User: What surface does this minibinder cover on its target, an SDR family oxidoreductase from Actinomycetes?

Target: MRIAVTTPTGNVGRHVVALLIRAGLRPLVLARDPGRLDPGVRREVDAVAVDQRDPEAVIAATAGVDALFWVDPRPRARTRSTTTRRPRRAW

Starting binder: PKELEEFKKYLEEFEEKLKKGEAQLLPPPPSLGFNVISYKNLTKEEIKKILEDYENGKPVPIKASLEVAEIMFKIMKGLYELMKKEANQ

In silico complex, binder last:
Amino acid sequence: MRIAVTTPTGNVGRHVVALLIRAGLRPLVLARDPGRLDPGVRREVDAVAVDQRDPEAVIAATAGVDALFWVDPRPRARTRSTTTRRPRRAW
Amino acid sequence: PKELEEFKKYLEEFEEKLKKGEAQLLPPPPSLGFNVISYKNLTKEEIKKILEDYENGKPVPIKASLEVAEIMFKIMKGLYELMKKEANQ
């Protein structure tokens, strides 16, 4: 069972990755910068540098997986309000 | 609380479909910030279309084998429990 996850450092993505690891799986994570992964997580996953907004790159990077958790990419520099939407994790 | 209630109802429906062995499942509520694709039973062209729909914010029903759907459910349920825990803080 091979499961891929995008945006693995985001609020949702990091939890999906952690849950997969706890389930005894080794996730394939797709990130723009795998170097930003926590070292403990990095040892428990396979990582690929991919722009998840590029479908062809995603398909190529996920050859042979069974499923993909496509986690919404964080709105880049879309801080129209002075309130920080992300740091509270919404949940 | 609204997102949490939506997720709870979604998981209940997802579980019911699993028990019936149904291959097509509702997409997660958009407010949760993720989508799931099962690659089994999809062509590369179908996967490409779905990824484009995700980028455009379009919900897409999930076609999954029972094995894949069971893992999806386990992970989403765990995510729900984490959300519930944080809401009680």
């Amino acid at each position: 069972m091979r499961i891929a996850v995008t945006t693995p450092t985001g609020n949702v993505g990091r939890h999906v990755v952690a849950l997969l690891i706890r389930a005894g799986l080794r996730p394939l994570v797709l990130a723009r910068d795998p170097g930003r992964l926590d070292p403990g997580v990095r040892r428990e996953v396979d990582a690929v540098a991919v722009d998840q907004r590029d479908p062809e790159a995603v398909i190529a990077a996920t050859a042979g997986v069974d499923a993909l958790f496509w986690v919404d990419p964080r709105p880049r520099a879309r801080t129209r309000s002075t309130t920080t939407r992300r740091p509270r994790r919404a949940w | 609380p609204k997102e949490l209630e939506e997720f709870k109802k979604y998981l209940e429906e997802f579980e019911e479909k699993l028990k019936k062995g149904e291959a097509q499942l509702l997409p997660p509520p958009p407010s949760l910030g993720f989508n799931v694709i099962s690659y089994k039973n999809l062509t590369k062209e179908e996967i490409k279309k779905i990824l484009e729909d995700y980028e455009n914010g379009k919900p897409v029903p999930i076609k999954a084998s029972l094995e894949v759907a069971e893992i999806m459910f386990k992970i989403m349920k765990g995510l729900y429990e984490l959300m519930k825990k944080e809401a009680n803080q």

Advisor: It covers an exposed strand edge and the largely hydrophobic surfaces on either side. Binder residues 33 to 39 pair with the backbone of target D66 to D72. The binder's second helix lies against target R53, P55, I59 and W70, while its third covers target M1, I3, F69 and the helix running through H15 and L20. All structures and binding changes here come from a model's predictions, not from measurements.

User: What does E67F do in the binder?

Advisor: It is predicted to be neutral. In the third helix, phenylalanine rests against target M1 as glutamate does. Binder V68 loses M1, while L82 reaches target L19 and E86 hydrogen-bonds to target H15. The starting design remains the current lead.

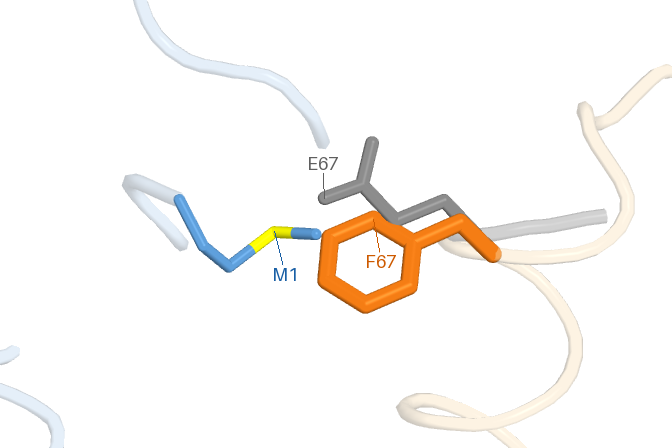
E67F beside target M1, with the old side chain gray, the new one orange and the target's residues blue. These views use one predicted model apiece and draw its polar contacts as dashes; some don't hold up in repeat predictions, and the text doesn't count them.

User: And L79Q/M83L?

Advisor: Computed binding goes down, so both edits are dropped. Q79 keeps target H15 and adds V12, but L83 gives up methionine's contact with target W91 and only grazes R76. Binder L82 also loses H15. Either the lost packing or a polar amide beside hydrophobic V12 could be responsible.

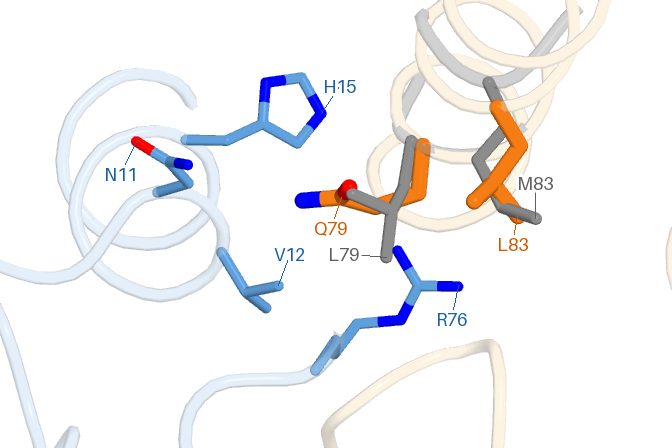
L79Q/M83L with target N11, V12, H15 and R76, the old binder overlaid on the new pose.

User: How does I75W/L82F fare?

Advisor: This mutant is predicted to be severely damaging and is discarded. Binder I75 nestles among target V16, L19, L20 and F69; tryptophan trades V16 and L19 for I3 and L25. F82 stays on target H15, but binder I71 loses I3 and L79 loses H15. The added bulk may unseat the third helix, though neither edit is isolated.

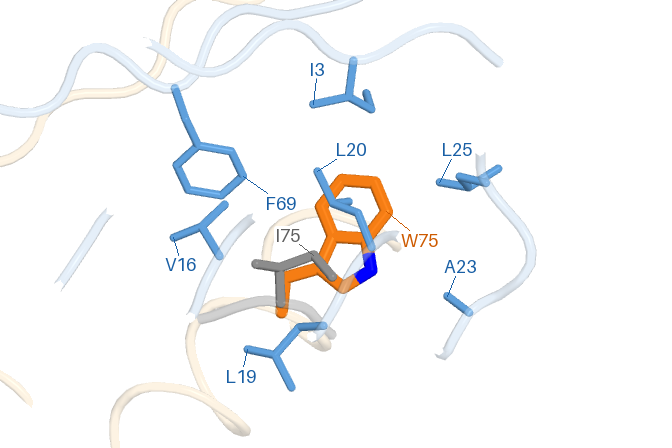
I75W among target I3, V16, L19, L20, A23, L25 and F69.

User: What about Y54F?

Advisor: Computed binding goes up, and this mutant becomes the current lead. Both rings lie against target W70 from the second helix, so the contacts don't explain the gain. Possibly tyrosine's hydroxyl is costly to shield from water there.

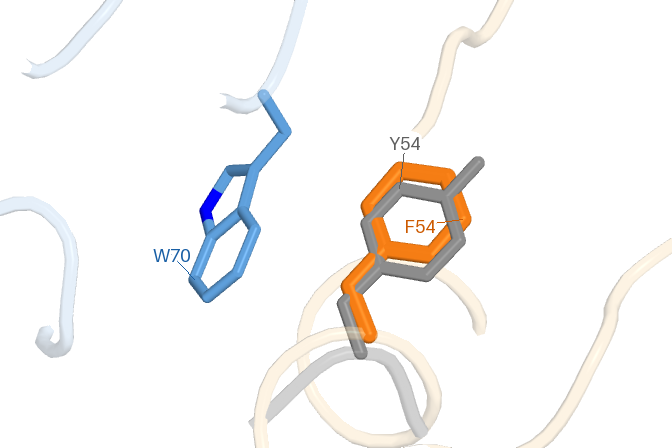
Y54F against target W70.

User: What happens with E55Q next door?

Advisor: It is predicted to be tolerated, without enough benefit to keep. Glutamate's salt bridge to target R53 gives way to a hydrogen bond with that residue's backbone, while packing against R53 and W70 persists. One polar interaction seems to substitute for the other.

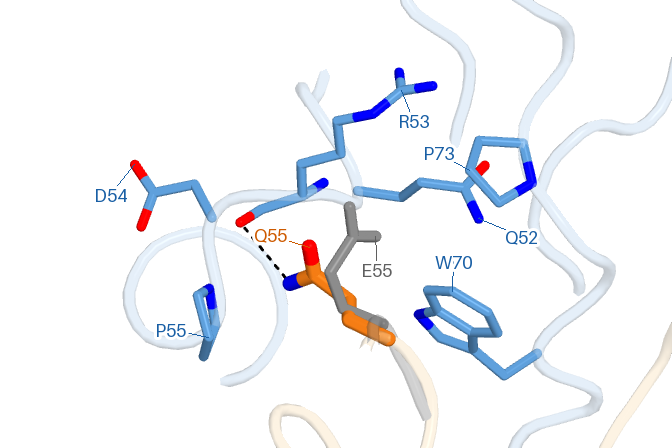
E55Q with target R53, W70 and their neighbors.

User: And E52D?

Advisor: Computed binding holds steady, and the current lead stands. Binder E52, on the second helix, only brushes target P55, and the shorter aspartate has no lasting contact. There is apparently little to lose.

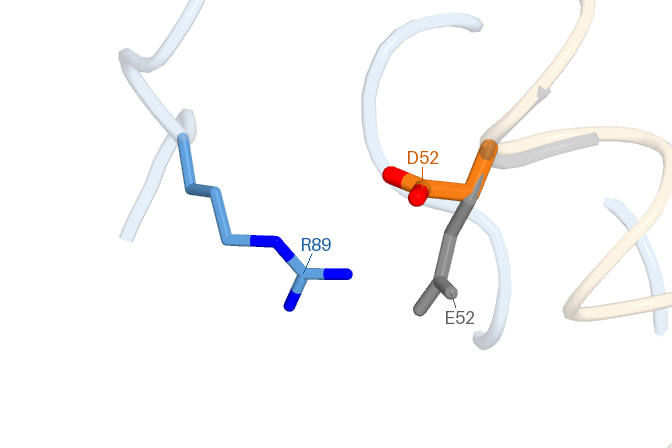
E52D with target R89, the old binder overlaid on the new pose.

User: What of E52Q/E55D?

Advisor: The pair is predicted to be neutral and is not kept. Q52 still skims target P55. Although shorter than glutamate, D55 retains the negative charge, the salt bridge with target R53 and the packing against R53 and W70.

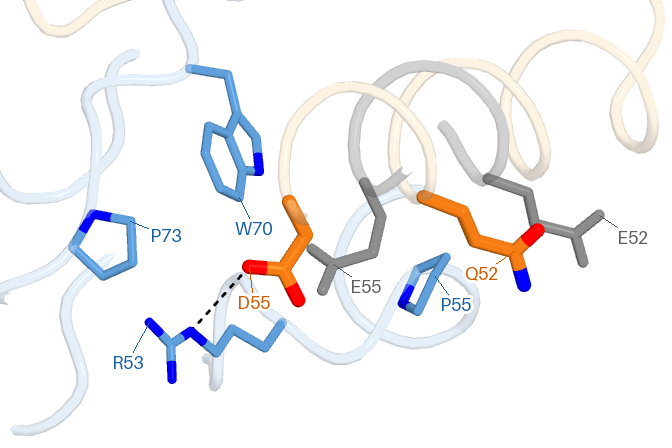
E52Q/E55D near target R53, P55, W70 and P73.

User: What does N35R do on the binder's strand?

Advisor: It leaves computed binding about the same, so asparagine stays. The backbone hydrogen bond to target W70 survives, as it needs no particular side chain. Arginine also leans against W70, without evident benefit.

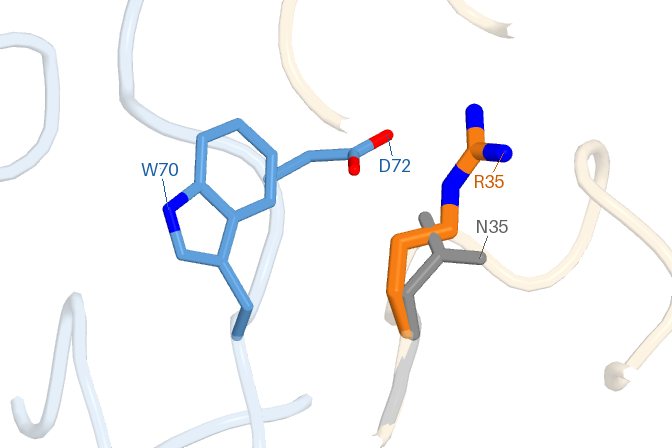
N35R beside target W70 and D72.

User: How about S38A/E67K?

Advisor: This mutant is predicted to be tolerated, leaving the current lead in place. Strand position 38 hardly reaches target D66 and A67 as either serine or alanine. K67 still meets target M1 despite the reversed charge, suggesting that this contact depends little on charge.

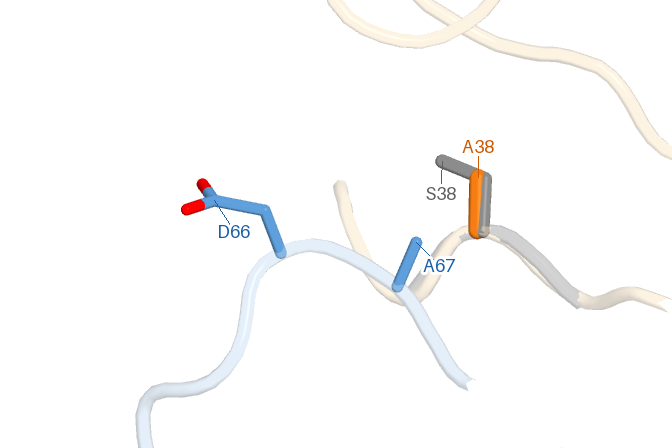
S38A near target D66 and A67.

User: And E86R, near the end of the third helix?

Advisor: It is predicted to be neutral and is set aside. In the current lead, E86 only grazes target H15. Arginine hydrogen-bonds to H15 but brings its positive charge close to target R14, so the effects may cancel.

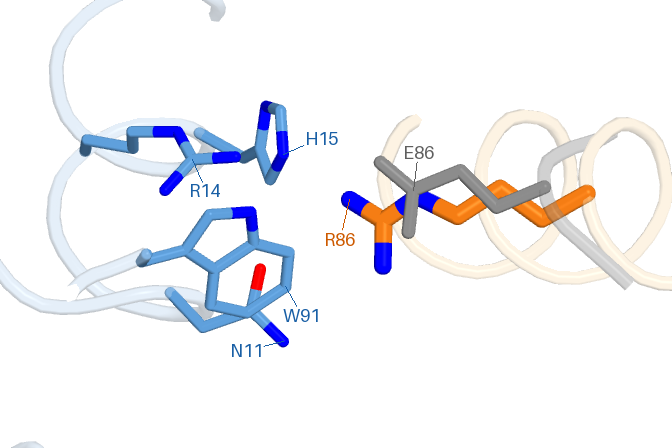
E86R with target N11, R14, H15 and W91.

User: What comes of F54L?

Advisor: It is computed to be unfavorable, and phenylalanine stays. Leucine still touches target W70, and binder L51 even gains target I59 and W70, so the contacts alone don't account for the drop. Leucine's shape may fit the tryptophan less well.

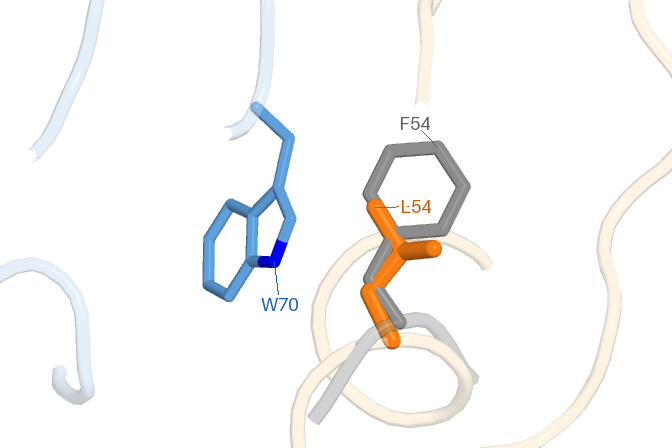
F54L against target W70.

User: What about E55Q/I71F?

Advisor: The pair is predicted to be beneficial, and both edits join Y54F in the current lead. Q55 again swaps the salt bridge for a hydrogen bond to the backbone of target R53. On the third helix, F71 keeps isoleucine's contacts with target M1 and I3 and extends to L20, A23 and L25. Binder M72 gains target I3 and F69, and E86 forms a salt bridge with target R14, while binder V68 loses M1 and I75 loses V16.

Since E55Q alone is neutral in the same background, I71F is the likely contributor, perhaps because its ring fills this hydrophobic patch more completely.

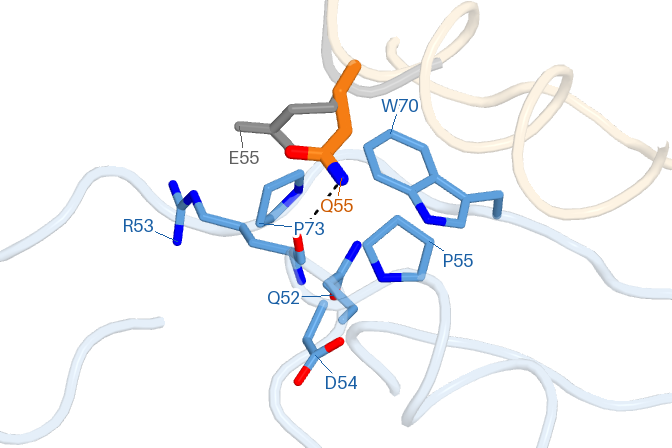
E55Q among target Q52, R53, D54, P55, W70 and P73.

User: How does M72L/L82E compare?

Advisor: Computed binding is essentially unchanged, and neither edit is kept. L72 retains target F69 but loses I3, and E82 retains target H15 but loses L19. Gains elsewhere, including binder V68 returning to target M1, may compensate.

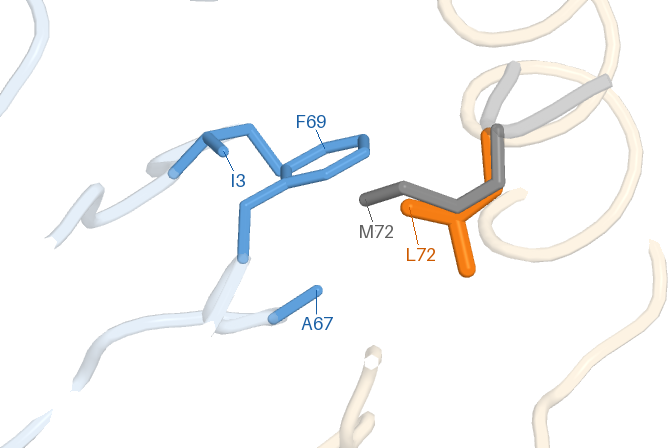
M72L with target I3, A67 and F69.

User: And E67H?

Advisor: It is predicted to be neutral, so glutamate stays. Histidine sits against target M1 just as glutamate, phenylalanine and lysine do, which suggests an undemanding contact.

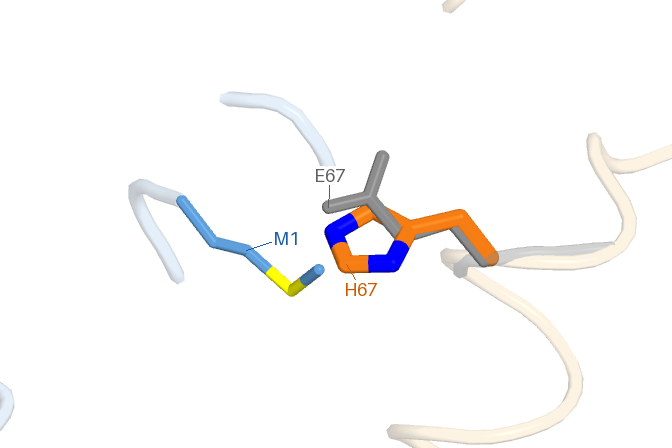
E67H beside target M1.

User: What does I47L do?

Advisor: This edit is predicted to be tolerated but is not carried forward. Either isomer covers target I59 from the second helix, and their similar size and hydrophobicity probably suffice. Binder L51 adds target I59 and W70 without a clear payoff.

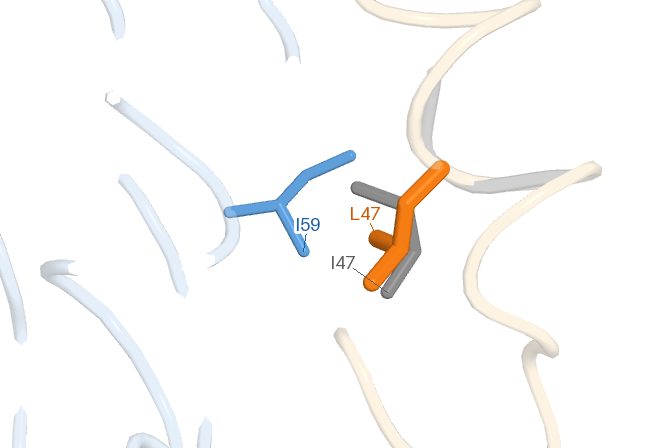
I47L against target I59.

User: How about K48P/E86S?

Advisor: Computed binding goes down sharply, and the current lead stands. P48 touches target I59 but forfeits lysine's salt bridge to target E56. S86 loses both the salt bridge to target R14 and the hydrogen bond to H15. Proline also lacks a backbone amide hydrogen and may distort the second helix, consistent with binder K44 leaving I59. The edits' shares of the loss cannot be separated.

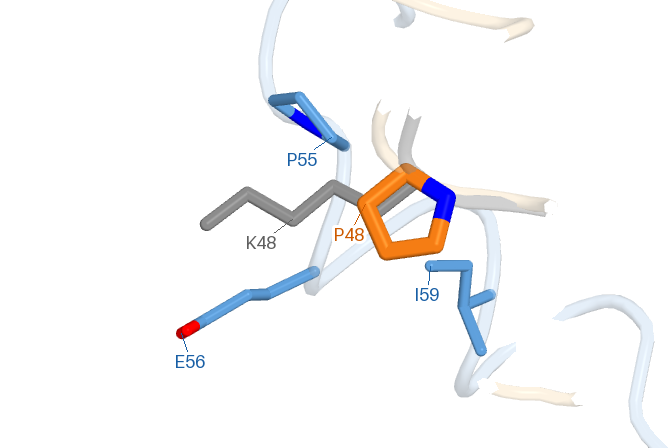
K48P near target P55, E56 and I59.

User: And F54I?

Advisor: It is predicted to be neutral, so F54 is retained. Isoleucine keeps the contact with target W70, while binder L51 gains target I59 and W70 and I75 loses target F69. A ring therefore seems unnecessary here. The contrast with leucine could reflect side-chain shape or the E55Q/I71F background; the contacts don't settle it.

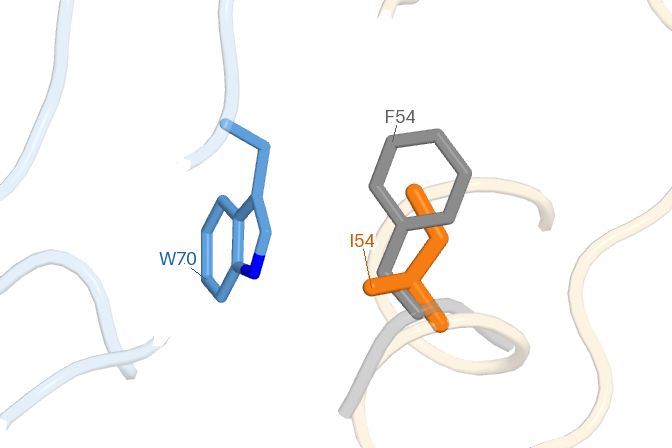
F54I against target W70.

User: Which design comes out best overall?

Advisor: The Y54F/E55Q/I71F mutant does, with computed binding far above the start and a confidently predicted interface.

Its sequence: PKELEEFKKYLEEFEEKLKKGEAQLLPPPPSLGFNVISYKNLTKEEIKKILEDFQNGKPVPIKASLEVAEFMFKIMKGLYELMKKEANQ

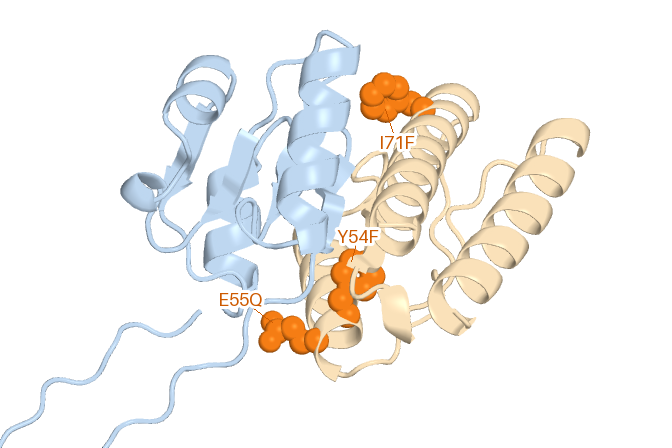
The whole final complex, with the target pale blue, the binder pale orange and the Y54F/E55Q/I71F side chains as orange spheres.

User: What does this target want from a binder?

Advisor: The predictions favor a paired strand with hydrophobic packing on both sides. Binder G33, N35, I37 and Y39 supply backbone hydrogen bonds, while F34, V36 and I37 cover target F69, V71 and L68. Most of these go unedited, so their role is inferred from the structure.

On one side, the predictions favor phenylalanine at binder 71, reaching target I3, L20, A23 and L25, with aliphatic I75 and L79 retained. On the other, they favor phenylalanine over tyrosine or leucine at binder 54 against target W70, with isoleucine tolerated. Binder 47 accepts isoleucine or leucine against target I59, and 55 accepts an acid or glutamine beside target R53. Binder K48 and E86 complement the charges of target E56 and R14, while positions 35, 38, 52 and 67 tolerate the replacements tried.

The combinations to avoid, each predicted to be deleterious only as a tested pair, are bulky aromatics at binder 75 and 82, glutamine at 79 with leucine at 83, and a helix proline at 48 with serine at 86.